The surface that this nanobody covers on its target, a DUF2267 domain-containing protein from Microvirga, is made of several helices and the loops that follow them. It mixes aromatic and charged side chains with stretches of exposed backbone.

The target sequence is: MLNDRLRDFIDSVAETGRVSDADVTKLQEDILKGGIASRIEVESLLALDRAVEAAESWGRVLTKLVVDFIVWNRAPQGAVSGDDALWLSTVLEISGPSPNAMNIAYGILDAAGHVDVALLDFIMRGRQQARLSQMAA

The starting nanobody is: QVQLVESGGGLVQPGGSLRLSCVASGFTISSYFVNWFRQAPGKEREFVAGVYPDGDITYYADSVKGRFTVSRDDAKNTVYLQMNSLKPEDTGVYYCKRFDYETIENLWGQGTQVTVSS

A model of the two together, with the target as the first chain:
């Protein structure tokens, strides 16, 4: 169930087409000061990431919020279950491996002691795509 | 070679304190998230505490919040774990961990033994 304040934030930012540093501060310090609470909030923020231009602080804060949710705020702390890894890799792949999607995946691997193969596979495919795109250029 | 070396473990009574060190070599910790994990005999390795490079943001397992403090000293390329109010449940081998971006694997230290016993 999407938080009403988060919905209002997303609608406002989508209308302007841009996430400013001030928007990021409001999201982190007010709207989501308790962190992400559900998979649907992750999905909504990732959809917003794909739809708007964003200040540099957006990528860092988005990464922190998702890593906090998946690694620290779910049991067991410090690991990502197979179910969560499959779900998240699917969501991260919706528009292909974007820079923020790759940064989120790397942030999870930095934080967790164990991560299921589904997320590792996403990273390996994203690295291969980046390599092939660079070769084509 | 990239290495993490833990030290500072030992035998301590309940209620006591220890300070663990994780010294990095072959890379600078200023750009990396470095975490502490622990493993009790017969149990799986579990997260204890970690520190992000940006803003010195810290994370703690619920079982150690308020008792343990993680910190970093970039000049000494070292991450610390200050453990206060130690309990028998804190007994185990403590490891620090970093992710290796080239191999896509975790880099673990060899660990340091902490024993809390009366």
């Amino acid at each position: 169930m999407l938080n009403d304040r988060l919905r209002d934030f997303i609608d406002s930012v989508a209308e302007t087409g841009r996430v400013s540093d001030a928007d990021v501060t409001k999201l982190q310090e007010d709207i989501l000061k308790g962190g992400i609470a559900s998979r649907i909030e992750v999905e909504s923020l990732l959809a917003l990431d794909r739809a708007v231009e964003a200040a540099e602080s957006w990528g860092r804060v988005l990464t922190k919020l998702v890593v906090d949710f998946i690694v620290w705020n779910r049991a067991p702390q410090g690991a990502v279950s197979g179910d969560d890894a499959l779900w998240l890799s699917t969501v991260l792949e919706i528009s292909g491996p974007s820079p923020n999607a790759m940064n989120i995946a790397y942030g999870i691997l930095d934080a967790a002691g164990h991560v299921d193969v589904a997320l590792l596979d996403f990273i390996m495919r994203g690295r291969q795509q980046a390599r092939l795109s660079q070769m084509a250029a | 070679q990239v290495q993490l070396v833990e030290s500072g473990g030992g035998l301590v009574q309940p209620g006591g304190s220890l300070r663990l060190s994780c010294v990095a070599s072959g890379f600078t910790i200023s750009s990396y998230f470095v975490n502490w994990f622990r493993q009790a005999p017969g149990k799986e390795r579990e997260f204890v505490a970690g520190v992000y490079p940006d803003g010195d943001i810290t994370y703690y397992a619920d079982s150690v919040k308020g008792r343990f403090t993680v910190s970093r000293d970039d000049a000494k390329n070292t991450v610390y774990l200050q453990m206060n109010s130690l309990k028998p449940e804190d007994t185990g081998v403590y490891y620090c961990k970093r992710f290796d971006y080239e191999t896509i694997e975790n880099l673990w230290g060899q660990g340091t033994q902490v024993t809390v016993s009366s």

Residues are numbered sequentially along each chain, not by an antibody scheme. All structures and outcomes here are model predictions, and none has been checked by experiment.

At the start, the binder's CDR1 and CDR3 converge on target residues L109 to G113, where a helix ends in a loop, and CDR3 also reaches target Y106 and R127. CDR2 lies along another helix, which carries target K64, D68 and W72. Each candidate is a mutation of the parent, the best design so far, and is compared with it.

The first candidate, N35->R in CDR1, comes out far behind in the prediction. In the parent, N35 forms a hydrogen bond with the backbone of target A111. With arginine, the model cannot place the binder reliably. A long, charged side chain probably does not fit where a short amide reaches the main chain.

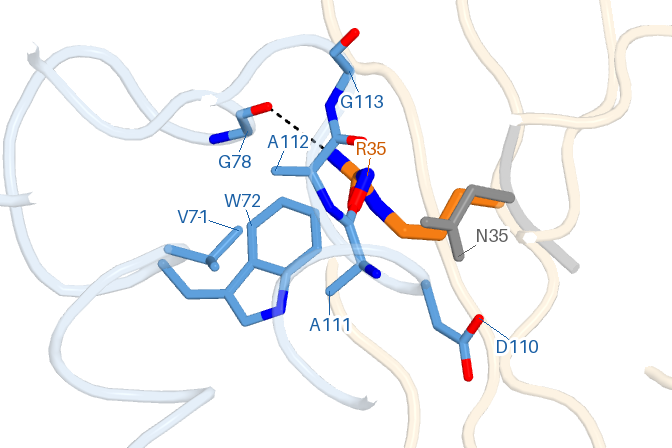
N35->R near target W72, D110 and A111, with the old side chain in gray, the new one in orange and target residues in blue. In every panel, a dashed line is a polar contact in that particular model; the text follows the consensus of the predictions, so the two can differ.

Y52->F, in CDR2, scores below the parent. Y52 only grazes target K64 and V67, yet removing its hydroxyl leaves the binding arrangement uncertain. These light contacts do not explain the loss.

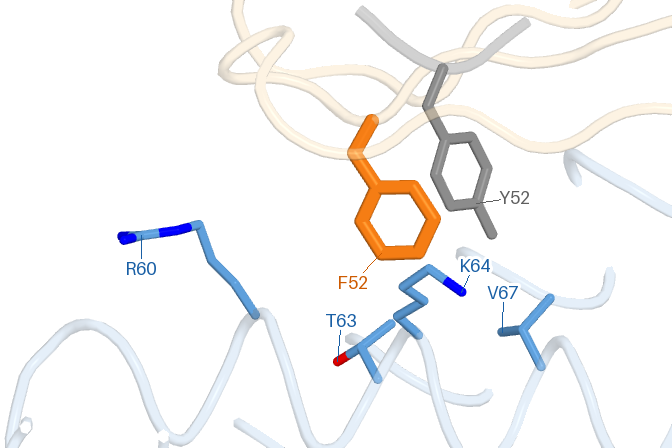
Y52->F beside target K64 and V67.

With F33->V in CDR1, the nanobody is much less likely to bind, by the model. The phenylalanine rests against target W72, D110 and A111, whereas the mutant has no well-defined docking. Valine is also hydrophobic, but it is short and branches next to the backbone, so it may fail to reach this surface.

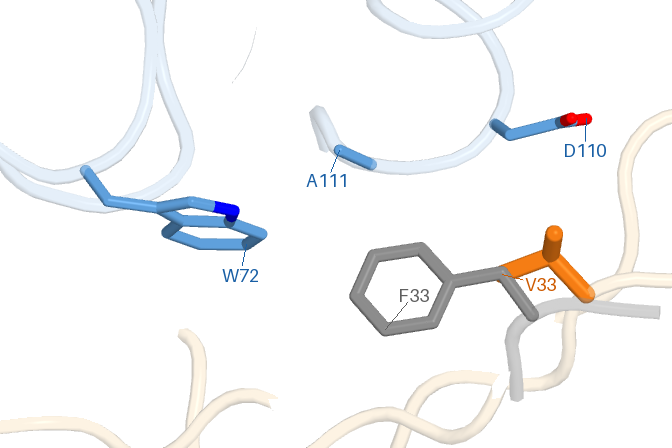
F33->V facing target W72, D110 and A111.

Y52->A underperforms by a wide margin in silico. The faint contact with target K64 and V67 gives way to an unresolved complex. Since the loss is greater than with phenylalanine, the ring seems to matter, perhaps by supporting neighboring binder residues.

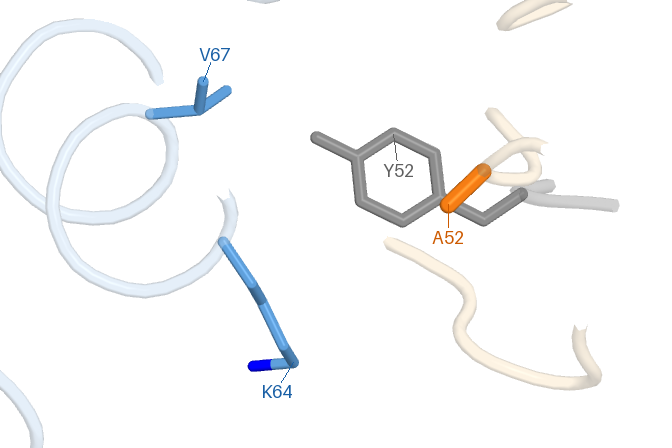
Y52->A near target K64 and V67.

In CDR3, F99->H scores far below the parent. F99 lies against target Y106, L109 and D110, and no dependable placement emerges once it is replaced. Histidine keeps a flat ring, but a smaller and more polar one, which plausibly makes a poor partner for the nonpolar parts of these residues.

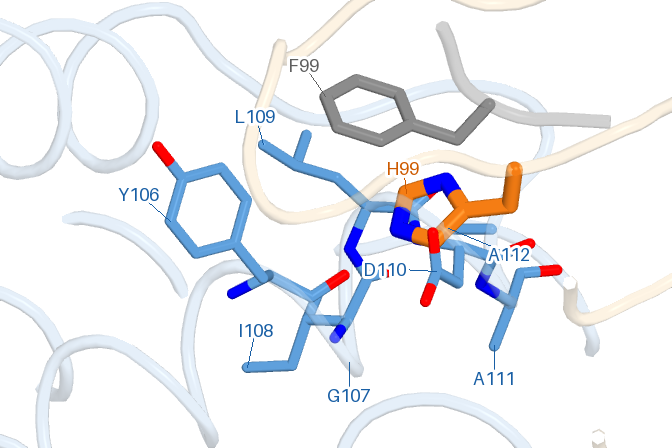
F99->H, laid onto the parent's pose, near target Y106, L109 and D110.

F33->W comes out behind in the prediction, though less severely than valine did. The model no longer settles on a complex, so the contacts with target W72, D110 and A111 cannot be traced. The larger indole may crowd the site, suggesting that the position is sensitive to size in both directions.

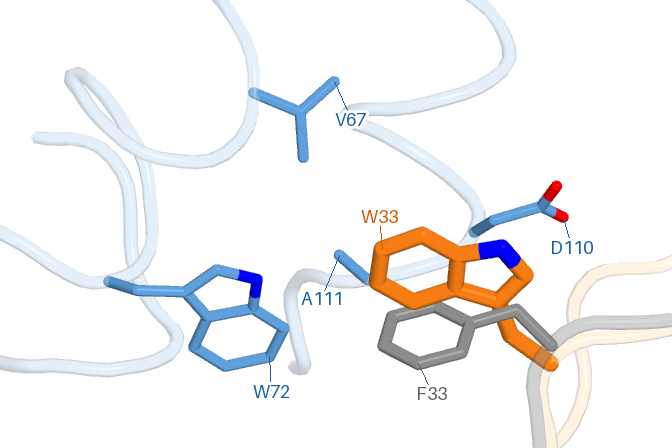
F33->W among target V67, W72, D110 and A111.

The CDR3 mutation I104->L outperforms the parent by a wide margin in silico. Isoleucine touches only target R127. Leucine keeps that contact and also nestles among target Y106, L120, I123 and M124, a largely hydrophobic patch. The two side chains are isomers, so the likely explanation is shape: leucine branches one carbon farther from the backbone and can carry its methyl groups into the patch.

The surrounding interface adjusts too. The backbone of binder E102 gains a hydrogen bond to target R127. Binder I57 parts from target K64, F99 parts from target Y106, and K97 loses its hydrogen bond to the backbone of target L109. The new burial apparently outweighs these losses, and this candidate becomes the parent.

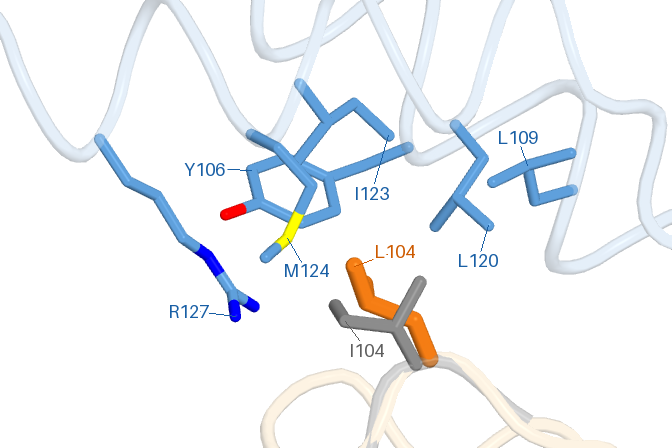
I104->L with target Y106, L120, I123, M124 and R127.

L104->G leaves the nanobody far less likely to bind, by the model. Glycine has no side chain to offer target Y106, L120, I123, M124 and R127, and the binder's position becomes uncertain. The patch is presumably left uncovered, and the added flexibility may also loosen CDR3.

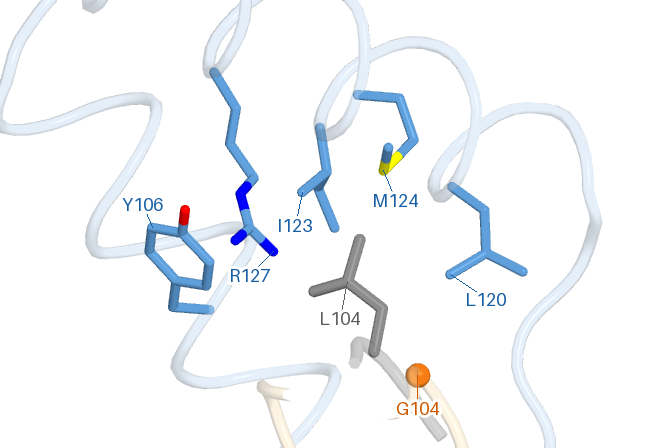
L104->G opposite target Y106, L120, I123, M124 and R127.

Y59->D, in CDR2, comes out far behind in the prediction. Y59 does two jobs, forming hydrogen bonds with target K64 and D68 while lying against D68 and W72. The aspartate mutant yields no trustworthy complex. Although aspartate could in principle pair with the lysine, it lacks the ring and reach of tyrosine, and its charge would probably be repelled by D68.

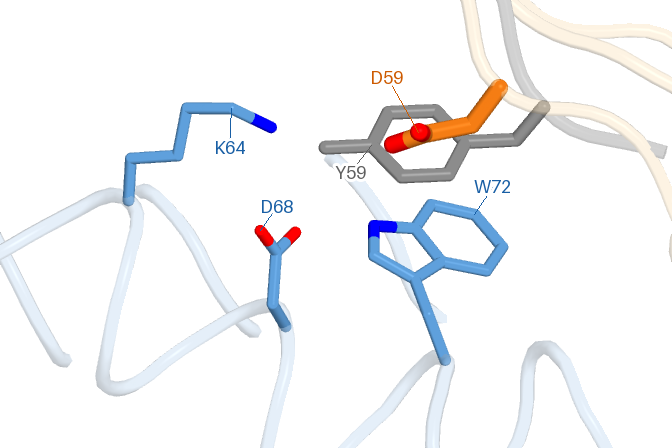
Y59->D near target K64, D68 and W72.

Y52->A, now made in the parent carrying L104, again scores far below it. Here the tyrosine brushes target W72 and A111 instead of K64 and V67, and with alanine the docking is once more undetermined. The same result in both backgrounds suggests that a short contact list can understate a residue's importance.

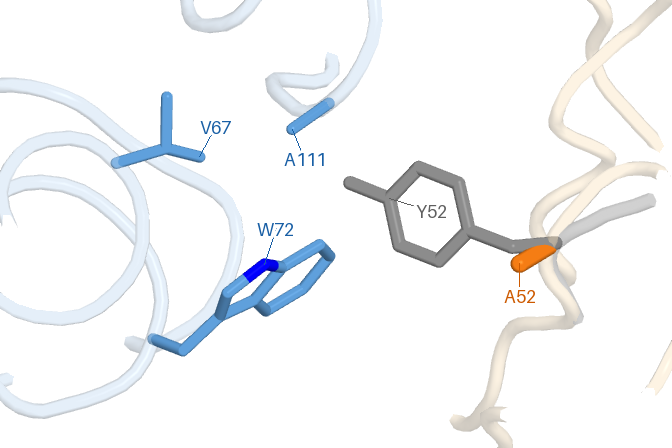
Y52->A, laid onto the parent's pose, near target V67, W72 and A111.

L104->D underperforms heavily in silico. Leucine's fit among target Y106, L120, I123, M124 and R127 is replaced by a complex the model cannot define. Aspartate has a similar branched outline and might seem a good partner for R127, but burying a carboxylate among nonpolar groups means stripping away its water. That cost probably exceeds anything a salt bridge could return.

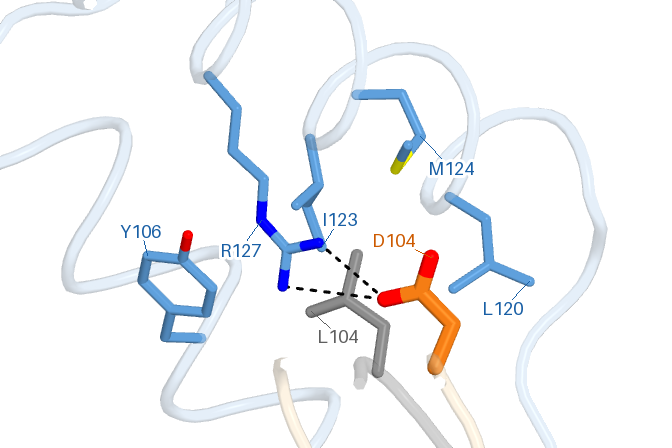
L104->D beside target L120, I123, M124 and R127.

With Y52->T, the nanobody is much less likely to bind, by the model. The tyrosine's slight contact with target W72 and A111 gives way to no clear binding mode. Threonine has a hydroxyl but holds it close to the backbone, and it evidently cannot stand in for a long aromatic side chain.

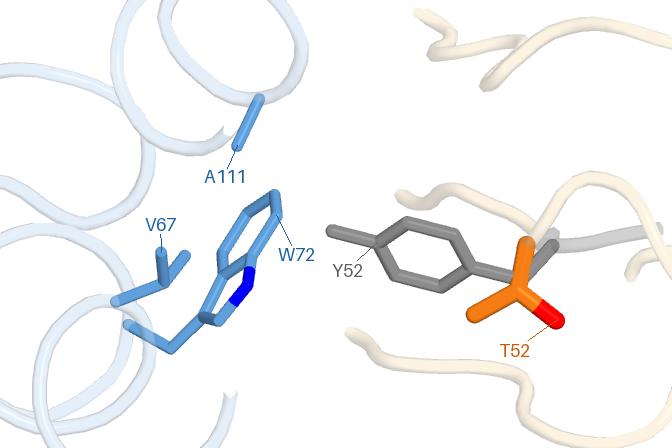
Y52->T, laid onto the parent's pose, near target V67, W72 and A111.

Y52->W scores below the parent, a milder loss than with alanine or threonine. Where tyrosine only skims target W72 and A111, tryptophan presses against target K64, V67 and W72. Binder K97 regains its hydrogen bond to the backbone of target L109, and F99 reaches target V115. However, binder Y59 loses its hydrogen bond to target K64, E102 loses its backbone bond to R127, and L104 slips away from Y106. The bulkier ring seems to gain local contact by shifting the binder off useful interactions elsewhere.

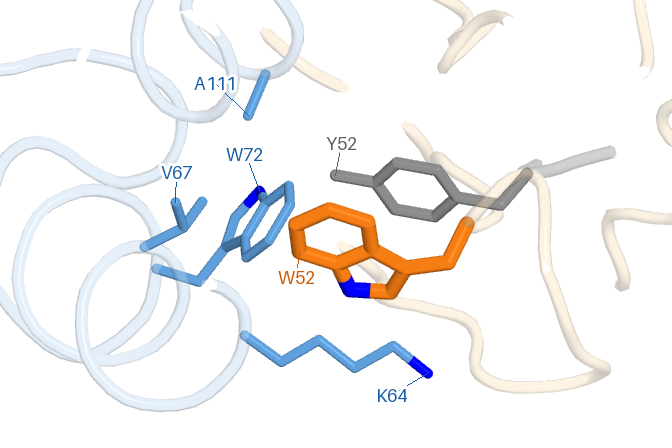
Y52->W with target K64, V67, W72 and A111.

F33->L comes out ahead in the prediction. Leucine keeps the contacts with target D110 and A111 but gives up the one with W72, which now forms a hydrogen bond with binder Y52. A reasonable inference is that leucine is long enough to cover the end of the helix, unlike valine, yet leaves more room than phenylalanine or tryptophan for Y52 to meet W72. Those other replacements were made before I104->L, so the comparison is approximate. The new parent carries both L33 and L104.

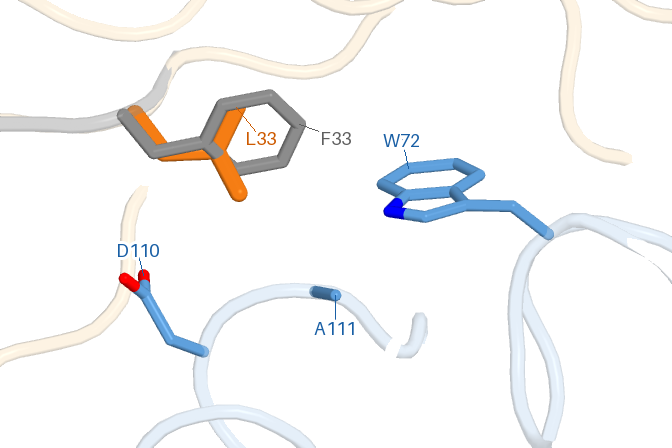
F33->L facing target W72, D110 and A111.

N35->Y scores far below this parent. Tyrosine lies against target W72, D110 and A111, but the asparagine's hydrogen bond to the A111 backbone is gone. Binder L33 also loses touch with target A111, and the hydrogen bonds from Y52 to target W72 and from Y59 to target K64 disappear. As with arginine, a large side chain appears to intrude on a space suited to a small polar one.

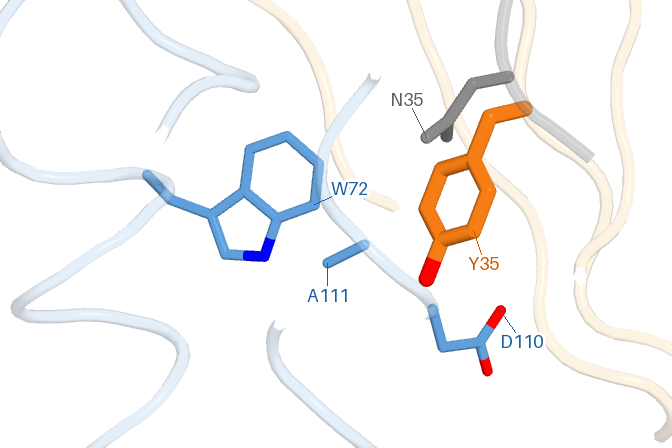
N35->Y among target W72, D110 and A111.

The best design overall therefore combines I104->L and F33->L, and it comes out far ahead of the starting nanobody in the prediction, with a confidently modelled interface.

Its sequence is: QVQLVESGGGLVQPGGSLRLSCVASGFTISSYLVNWFRQAPGKEREFVAGVYPDGDITYYADSVKGRFTVSRDDAKNTVYLQMNSLKPEDTGVYYCKRFDYETLENLWGQGTQVTVSS

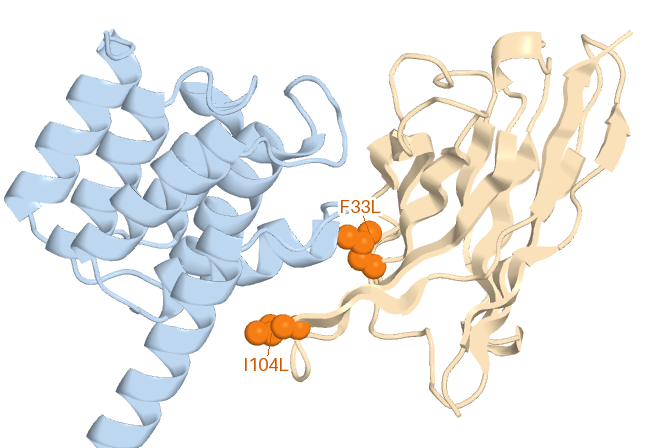
The final complex, with the target in pale blue, the binder in pale orange and the side chains that differ from the start as orange spheres.

For this target, the predictions favor leucine at binder position 104, filling the patch formed by target Y106, L120, I123, M124 and R127. Along the end of the neighboring helix, they favor nonpolar cover from leucine at 33 and phenylalanine at 99, with a small amide at 35 bonding to the backbone of target A111. Tyrosine is preferred at 52 and 59, where a ring and a hydroxyl together suit target W72 and the charged pair K64 and D68.

Other contacts persist in the final model, although their positions were never varied. Binder K97 forms hydrogen bonds with the backbone of target D110 and A112, Y101 engages target Y106, D110 and R127, and framework residues F37, F47 and W108 cover the target loops at G78 and G113.

The predictions disfavor glycine or a negative charge at 104, aspartate at 59, histidine at 99, bulky residues at 35, and side chains as short as valine or as large as tryptophan at 33. They also disfavor every replacement tried at 52, especially the small ones. Across this interface, the model prefers a side chain that fits and preserves its neighbors' hydrogen bonds to one that simply touches more of the target.